Biochemist: The target is a Morchella protein with an FMN-binding domain of the pyridoxamine 5'-phosphate oxidase Alr4036 family: MVHSHFPADPEWKVLLQDQLVKQPVNFFQLATVAEASVPHVRTLTLKGFLGETSYSKKSQIPEESRNPSARSDVFFITSNAQQTKFKDLAFSNQVEAVFWIAPAGTQWRIRGHAVVIGGKGELEATGRKELHRHLTTSDPSWSWEKELQKIYDGLDAKSRESFGESEEISEDFRLLVVVPEHIEADMLKPEEKKLHWAVEAEVASKV

The starting binder is a nanobody, numbered sequentially along its chain: QVQLQESGGGLVQPGGSLRLSCAASGTISRLLYLGWYRQAPGKERELVASILLSSNISYAESVEGRFTISRDNVKNTLYLQMNSLKPEDTAMYYCRDLLRDSWGQGTQVTVSS

A model of the two together, with the target as the first chain:
Amino acid sequence: MVHSHFPADPEWKVLLQDQLVKQPVNFFQLATVAEASVPHVRTLTLKGFLGETSYSKKSQIPEESRNPSARSDVFFITSNAQQTKFKDLAFSNQVEAVFWIAPAGTQWRIRGHAVVIGGKGELEATGRKELHRHLTTSDPSWSWEKELQKIYDGLDAKSRESFGESEEISEDFRLLVVVPEHIEADMLKPEEKKLHWAVEAEVASKV
Amino acid sequence: QVQLQESGGGLVQPGGSLRLSCAASGTISRLLYLGWYRQAPGKERELVASILLSSNISYAESVEGRFTISRDNVKNTLYLQMNSLKPEDTAMYYCRDLLRDSWGQGTQVTVSS
């Protein structure tokens, strides 16, 4: 079978994914900007690229187990609406993620904006539209409801305690999705390299 | 287990050209960071050229403008085109996967009148 449904991954994602698979769990720091330009930062656990999860509690995803029907270049974490980072995002959606990948001797700095999914109203509808433009899917039955249910069902036991035992997705459940705009990688080994990518705006529809 | 095998070395006069090849036993497109190194007698190995991903290319100053690194993922091969060769280019040339720190066996290039 040689047909490919998806464009090639961008080079920053290829390199980052090569490094992420060397660790069982991938943490990163996410900076947010609160009211009055006050910075906040915390450590978060990477859950994957949107749509690509055969979701696993381990961060290592073999190439053969990628979801064959969807791809994106936006990555996410799961969280609870009560977390203070969501107050920050009400003032500014600008964020920066930092990964230190010790086995690769590489620091990644990924600047962009956050989109929050799991709420209601116009903000939720706008976020879903935006993220759908970053998602390429060959499954005509794909829906946000199905995707959210898959992610929710895959939460580990400790995360599920925050939300109760029901199979219904909690009203407090959130995805925080980072949409990259500017990416730097500082590789210390095997040779020192400084890499930089600017993510081009999505293809403009006709003007 | 990817193995790397160089070929294309030899004896050439100053000003001549050679093209080195490095064949991979696995799929070279999975080797994200590849390079050519050389070692002259009594000296340390030095980087000559590297290619990270498809187009992040670097050259040693001493070879820039004369050497060209390229890769062909269909033929599963890394290349080094060497033009305007000088006696100072005489060395054993090695192919390397920089991320896995895997080396080929080397091919000798000798530039002599």

Where do they meet?

Structural biologist: All the structures and outcomes here are computed, and none is measured. The target offers a helical face with E11, V14, L15, D18 and K22, strands carrying M187, K193, L195 and W197, and a loop with P190 and E191. The binder reaches these with all three CDRs and framework residue Y37. Each mutant is compared with the incumbent, the best design so far.

Biochemist: Which way do the binder swaps Y33S and S55F shift affinity?

Structural biologist: Sharply downward, by prediction. Y33 in CDR1 rests against the target's M187, P190 and K193, while S55 in CDR2 only grazes E11. The mutant has no reliable pose. Serine probably leaves a gap where the ring sits, though the bulky F55 may contribute.

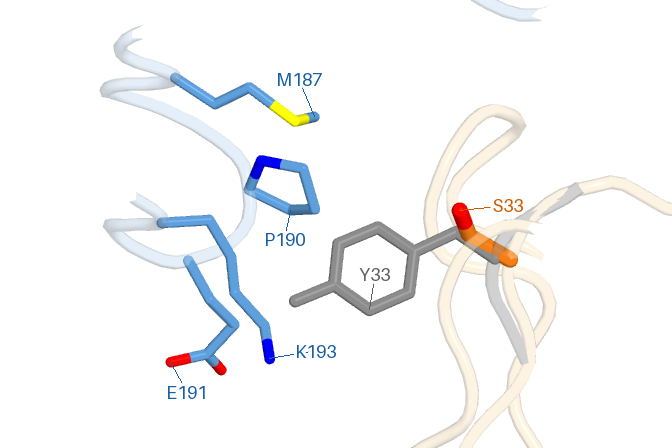
Y33S is overlaid on the earlier pose near M187, P190 and K193, with the old side chain gray, the new one orange and target residues blue. Dashes in these pictures mark polar contacts in a single prediction; some don't hold up in repeat predictions, and the text doesn't count them.

Biochemist: Does Y33V with N56R make a weaker binder?

Structural biologist: Yes, much weaker in the model, with no dependable placement. Valine lacks the tyrosine's reach. N56 in CDR2 hydrogen-bonds to the target's K193 and touches L195, so arginine could bring like charges together. Either swap might be responsible.

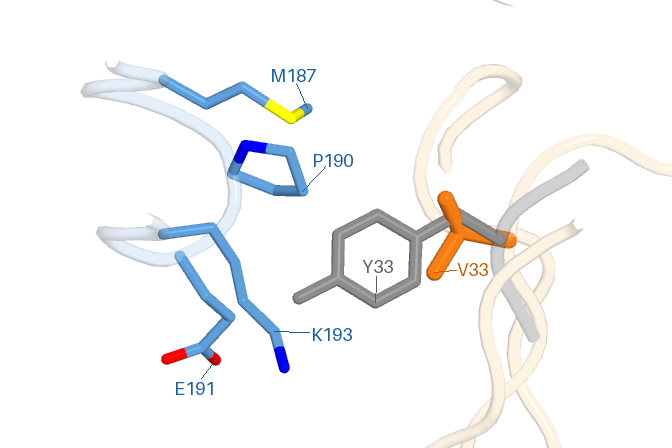
Y33V is overlaid on the earlier pose beside target M187, P190 and K193.

Biochemist: After N56F alone, does binding go down?

Structural biologist: No, predicted binding goes up, and this becomes the incumbent. Position 56 gives up its hydrogen bond to the target's K193, but lies against W197 as well as L195. Covering those hydrophobic strand residues with a ring seems worth more than the polar contact.

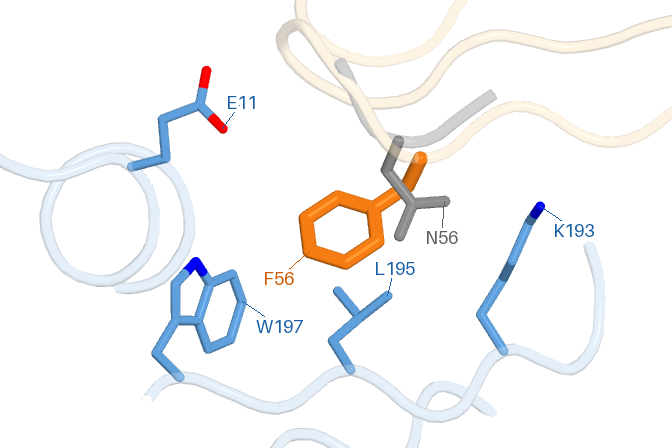
N56F is shown with target K193, L195 and W197.

Biochemist: What direction does affinity take with Y33L and S58N?

Structural biologist: A steep fall is predicted, and the pose becomes uncertain. Leucine is hydrophobic but offers the target's P190 no flat ring. The longer asparagine may also upset the hydrogen bond from S58, in CDR2, to the target's K193.

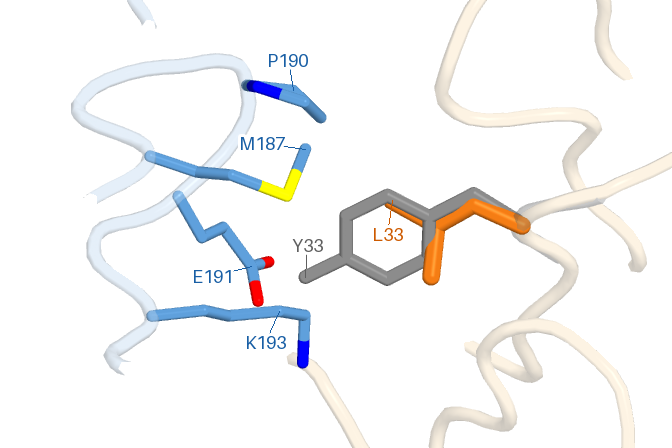
Y33L is shown with target M187, P190 and K193.

Biochemist: Is the mutant with Y33N and L99Q weaker?

Structural biologist: Yes, far weaker as computed, without a trustworthy pose. L99 in CDR3 only brushes the target's D18, M187 and P190. I suspect the lost tyrosine packing matters more, but the swaps aren't separated.

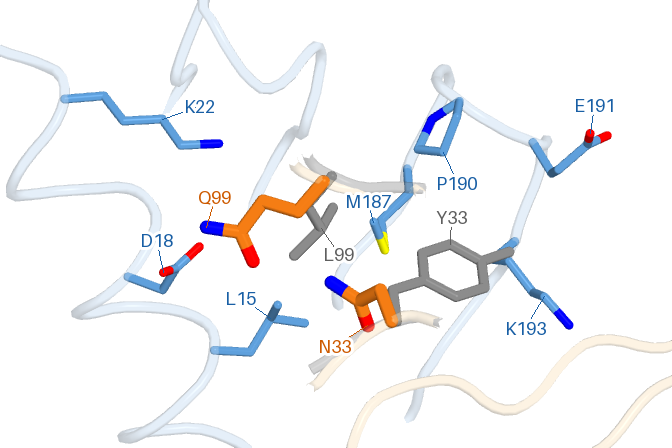
Y33N and L99Q are overlaid on the earlier pose near target D18, M187, P190 and K193.

Biochemist: Does binding drop with S54H, F56V and S58Q?

Structural biologist: Yes, the predicted drop is large, and no convincing complex emerges. In the incumbent, S54 hydrogen-bonds to the target's E11 through both backbone and side chain, F56 covers L195 and W197, and S58 bonds to K193. This disturbs CDR2 in all those places, so I can't single one out.

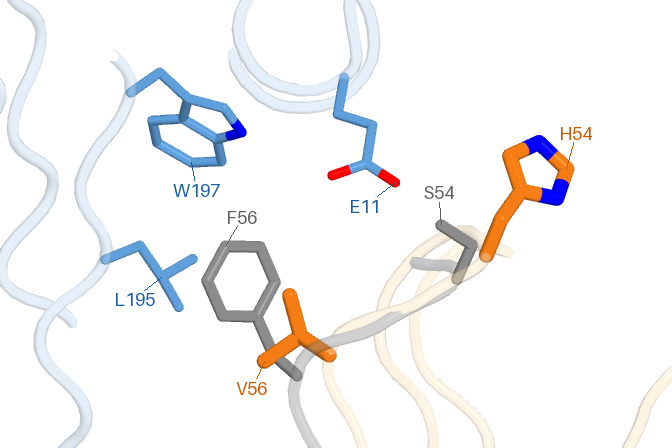
F56V and S54H are shown with target E11, L195 and W197.

Biochemist: Where does Y33F by itself move affinity?

Structural biologist: Far downward, according to the model, which no longer settles on a pose. The ring that meets the target's M187, P190 and K193 is retained, and only the hydroxyl goes. That suggests the hydroxyl matters, although the incumbent's contacts don't show why.

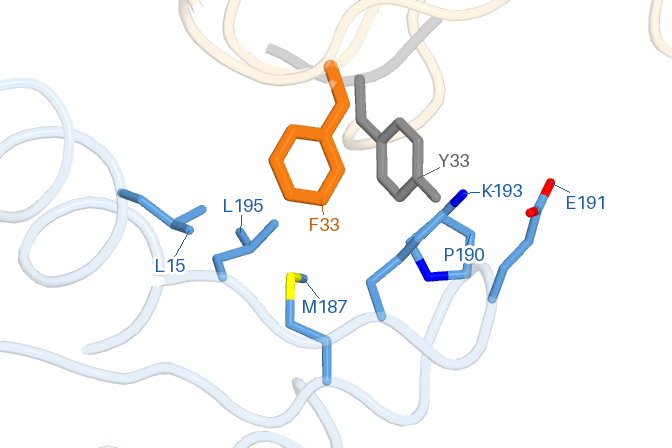
Y33F is shown among target M187, P190, E191 and K193.

Biochemist: Would L53P weaken the binder?

Structural biologist: Yes, greatly, in the prediction, leaving its placement unresolved. L53 in CDR2 leans on the target's E11 and L15. Proline shortens that reach and constrains the backbone, possibly distorting the loop beside S54.

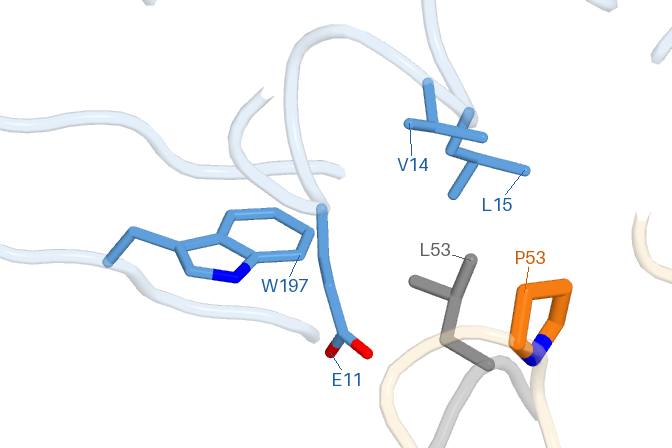
L53P is overlaid on the earlier pose near target E11, L15 and W197.

Biochemist: With S54K, does binding go down?

Structural biologist: No, it's predicted to stay about level, so the incumbent stands. The backbone hydrogen bond to the target's E11 survives, while the side-chain bond goes. Lysine forms no salt bridge despite the nearby acid. The backbone may be what counts most here.

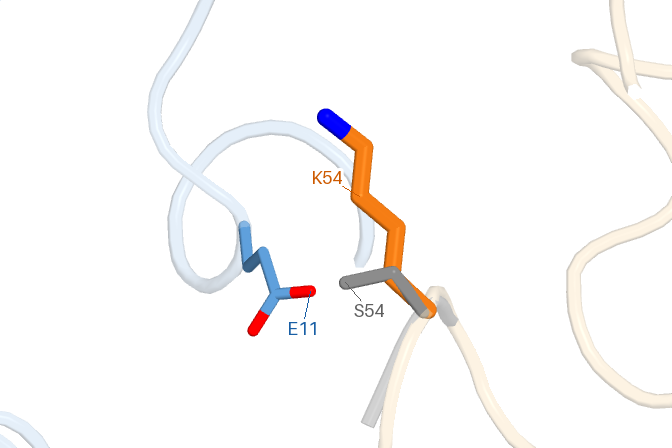
S54K is shown beside target E11.

Biochemist: Which way does affinity go with R30K and L32N?

Structural biologist: Steeply down in the model, with no credible pose. In CDR1, R30 hardly reaches the target's V14, whereas L32 nestles against V14, L15 and D18. A polar amide on that partly hydrophobic helix face is the likelier problem, though it isn't tested alone.

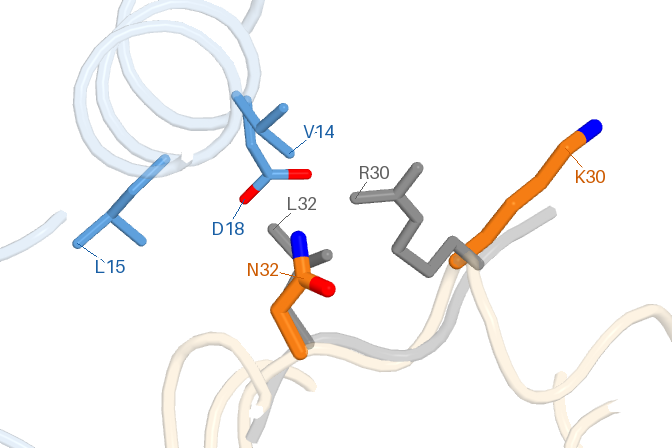
L32N and R30K are overlaid on the earlier pose near target V14, L15 and D18.

Biochemist: Do S50D and S54N give a weaker binder?

Structural biologist: No, a stronger one by prediction, and both swaps carry forward. S50 in CDR2 scarcely meets the target's K193, but D50 forms a salt bridge with it. N54 keeps only the backbone bond to E11. The binder's L47 also gains contact with E191, L52 with L15, and S55 hydrogen-bonds to E11. The charge pairing is a plausible cause, but the gain belongs to both swaps together.

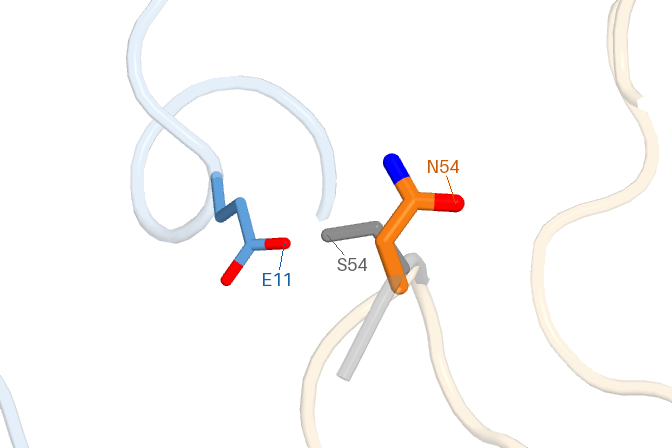
S54N is shown beside target E11.

Biochemist: After L52V, L98A and L99I, does binding fall?

Structural biologist: No, modelled binding rises, making this the incumbent. In CDR2, position 52 trades the target's L15 and L195 for K193. In CDR3, A98 still touches P190, and I99 only skims D18 and K22. Elsewhere, the binder's Y33 gains a hydrogen bond to the backbone of E191, L53 reaches W197, and R96 meets P190. Smaller side chains at 52 and 98 may let the surfaces settle together, though no swap is isolated.

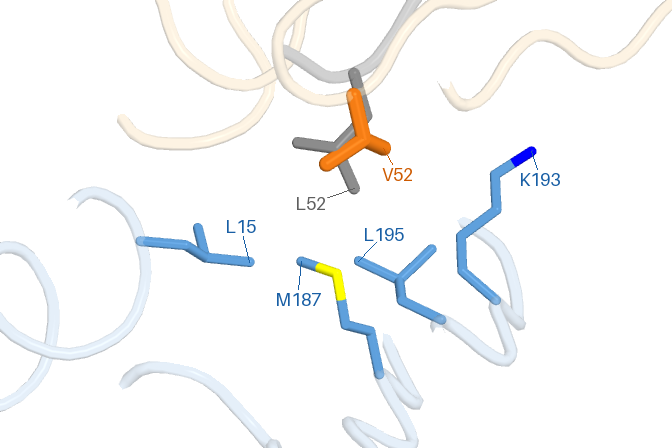
L52V is shown with target L15, K193 and L195.

Biochemist: In what direction do S29A and N54S shift affinity?

Structural biologist: Upward, as computed, and this mutant takes over as incumbent. Serine at 54 restores the side-chain hydrogen bond to the target's E11 alongside the backbone one. Position 29 in CDR1 makes no lasting contact either way. The restored bond may help, but S54K loses it at no evident cost, so an indirect effect of A29 remains possible.

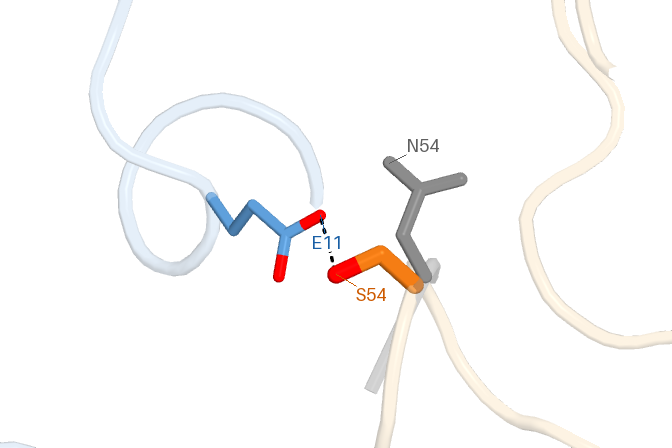
N54S is shown beside target E11.

Biochemist: Is the binder weaker with L32F and L53F?

Structural biologist: Yes, it's predicted to be weaker. F32 keeps the target's V14, L15 and D18, while F53 holds E11 and L15 but exchanges W197 for V14. The binder's R30 gains a salt bridge to D18 and Y37 packs against E191, yet S54 loses its bonds to E11, and Y33 its bond to the E191 backbone. The larger rings seem to nudge the binder out of register.

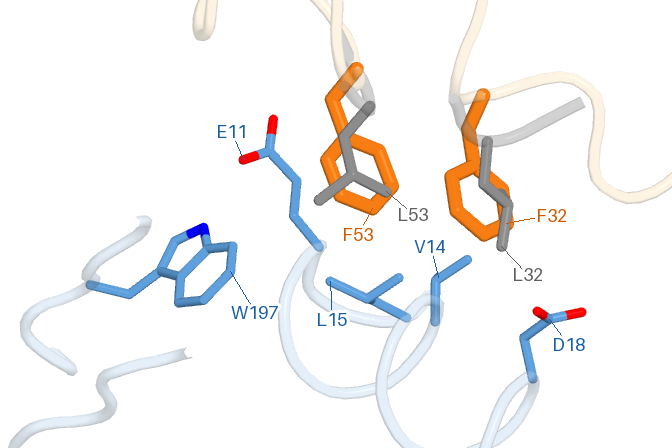
L53F and L32F are shown with target E11, V14, L15, D18 and W197.

Biochemist: Does binding decline with F56G?

Structural biologist: Yes, steeply in the model. Glycine makes a backbone hydrogen bond to the target's K193, but the ring's packing against L195 and W197 is gone. Although the binder's V52 picks up L195, L53 loses W197, and L32 loses V14 and L15. The ring apparently helps seat the whole interface.

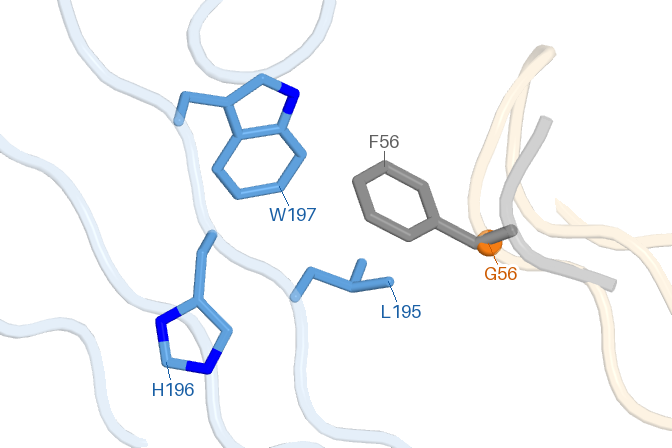
F56G is shown with target L195, H196 and W197.

Biochemist: Which way do D50S, F56N and A98E send affinity?

Structural biologist: Far downward, by prediction, with no reliable pose. The reversions remove the salt bridge to the target's K193 and the ring on L195 and W197. The starting design manages with S50 and N56, so the altered surroundings may matter, including E98, which could put a charge against the target's P190, close to acidic E191.

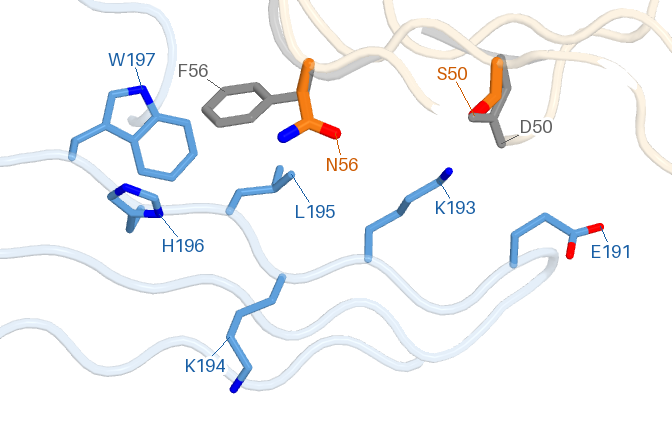
F56N and D50S are overlaid on the earlier pose near target K193, L195 and W197.

Biochemist: Do L32R and L53Y make it weaker?

Structural biologist: Yes, much weaker as modelled, and the placement is uncertain. Arginine might in principle pair with the target's D18, but it replaces a leucine covering V14 and L15. Tyrosine may crowd the space L53 fills by E11, L15 and W197.

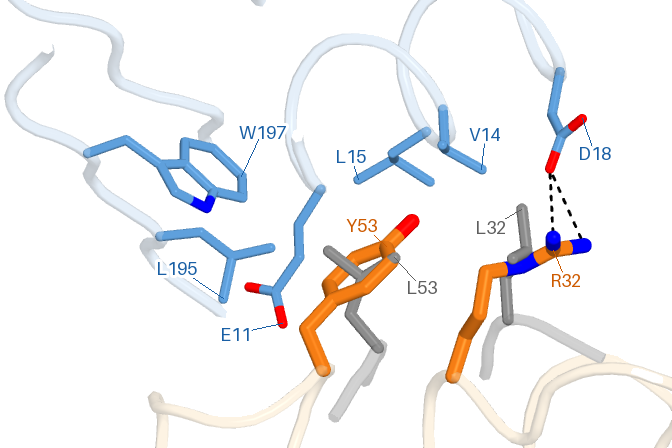
L53Y and L32R are shown with target E11, V14, L15, D18 and W197.

Biochemist: With D50S and F56I, does binding go down?

Structural biologist: Yes, predicted binding falls a long way, with no dependable pose. Serine cannot form the salt bridge to the target's K193, and isoleucine, though hydrophobic, may cover L195 and W197 less well than a ring. Their shares can't be separated.

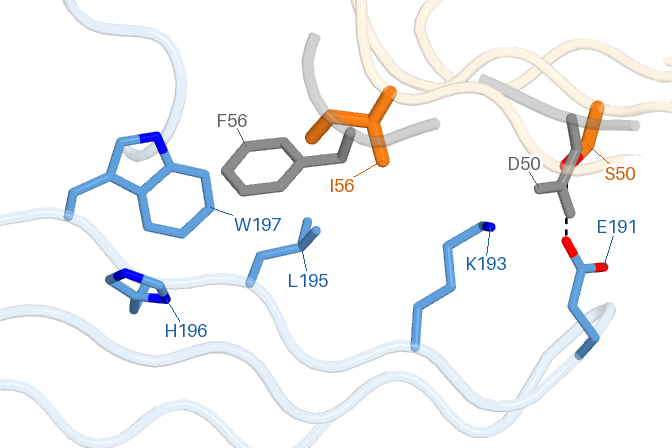
F56I and D50S are shown with target K193, L195 and W197.

Biochemist: Which design comes out best overall?

Structural biologist: The one carrying S29A, S50D, L52V, N56F, L98A and L99I, with serine back at 54. It's predicted to bind far better than the start, through a confidently modelled interface. Its sequence is: QVQLQESGGGLVQPGGSLRLSCAASGTIARLLYLGWYRQAPGKERELVADIVLSSFISYAESVEGRFTISRDNVKNTLYLQMNSLKPEDTAMYYCRDAIRDSWGQGTQVTVSS

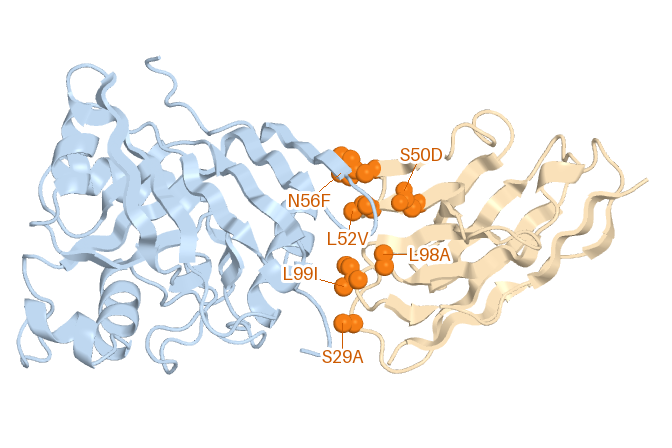
The whole final complex shows the target pale blue, the binder pale orange and the side chains that differ from the start as orange spheres.

Biochemist: So what does this target want from a binder?

Structural biologist: The predictions favor tyrosine at binder position 33, against the target's M187, P190 and K193 and bonded to the E191 backbone, and phenylalanine at 56, over L195 and W197. Single swaps support both. They also favor leucines at 32 and 53 along the helix.

Around that core, the best design pairs D50 and S58 with the target's K193, Y37 with E191, and S54 with E11, though 54 tolerates some change. Compact residues at 52 and 98 appear to suit, but that evidence, like the evidence for D50, comes from combined swaps.

The predictions argue against replacing Y33, even with phenylalanine, stripping the ring from 56, or putting proline at 53. More tentatively, they disfavor polar or charged side chains at 32 and larger rings at 32 and 53 together.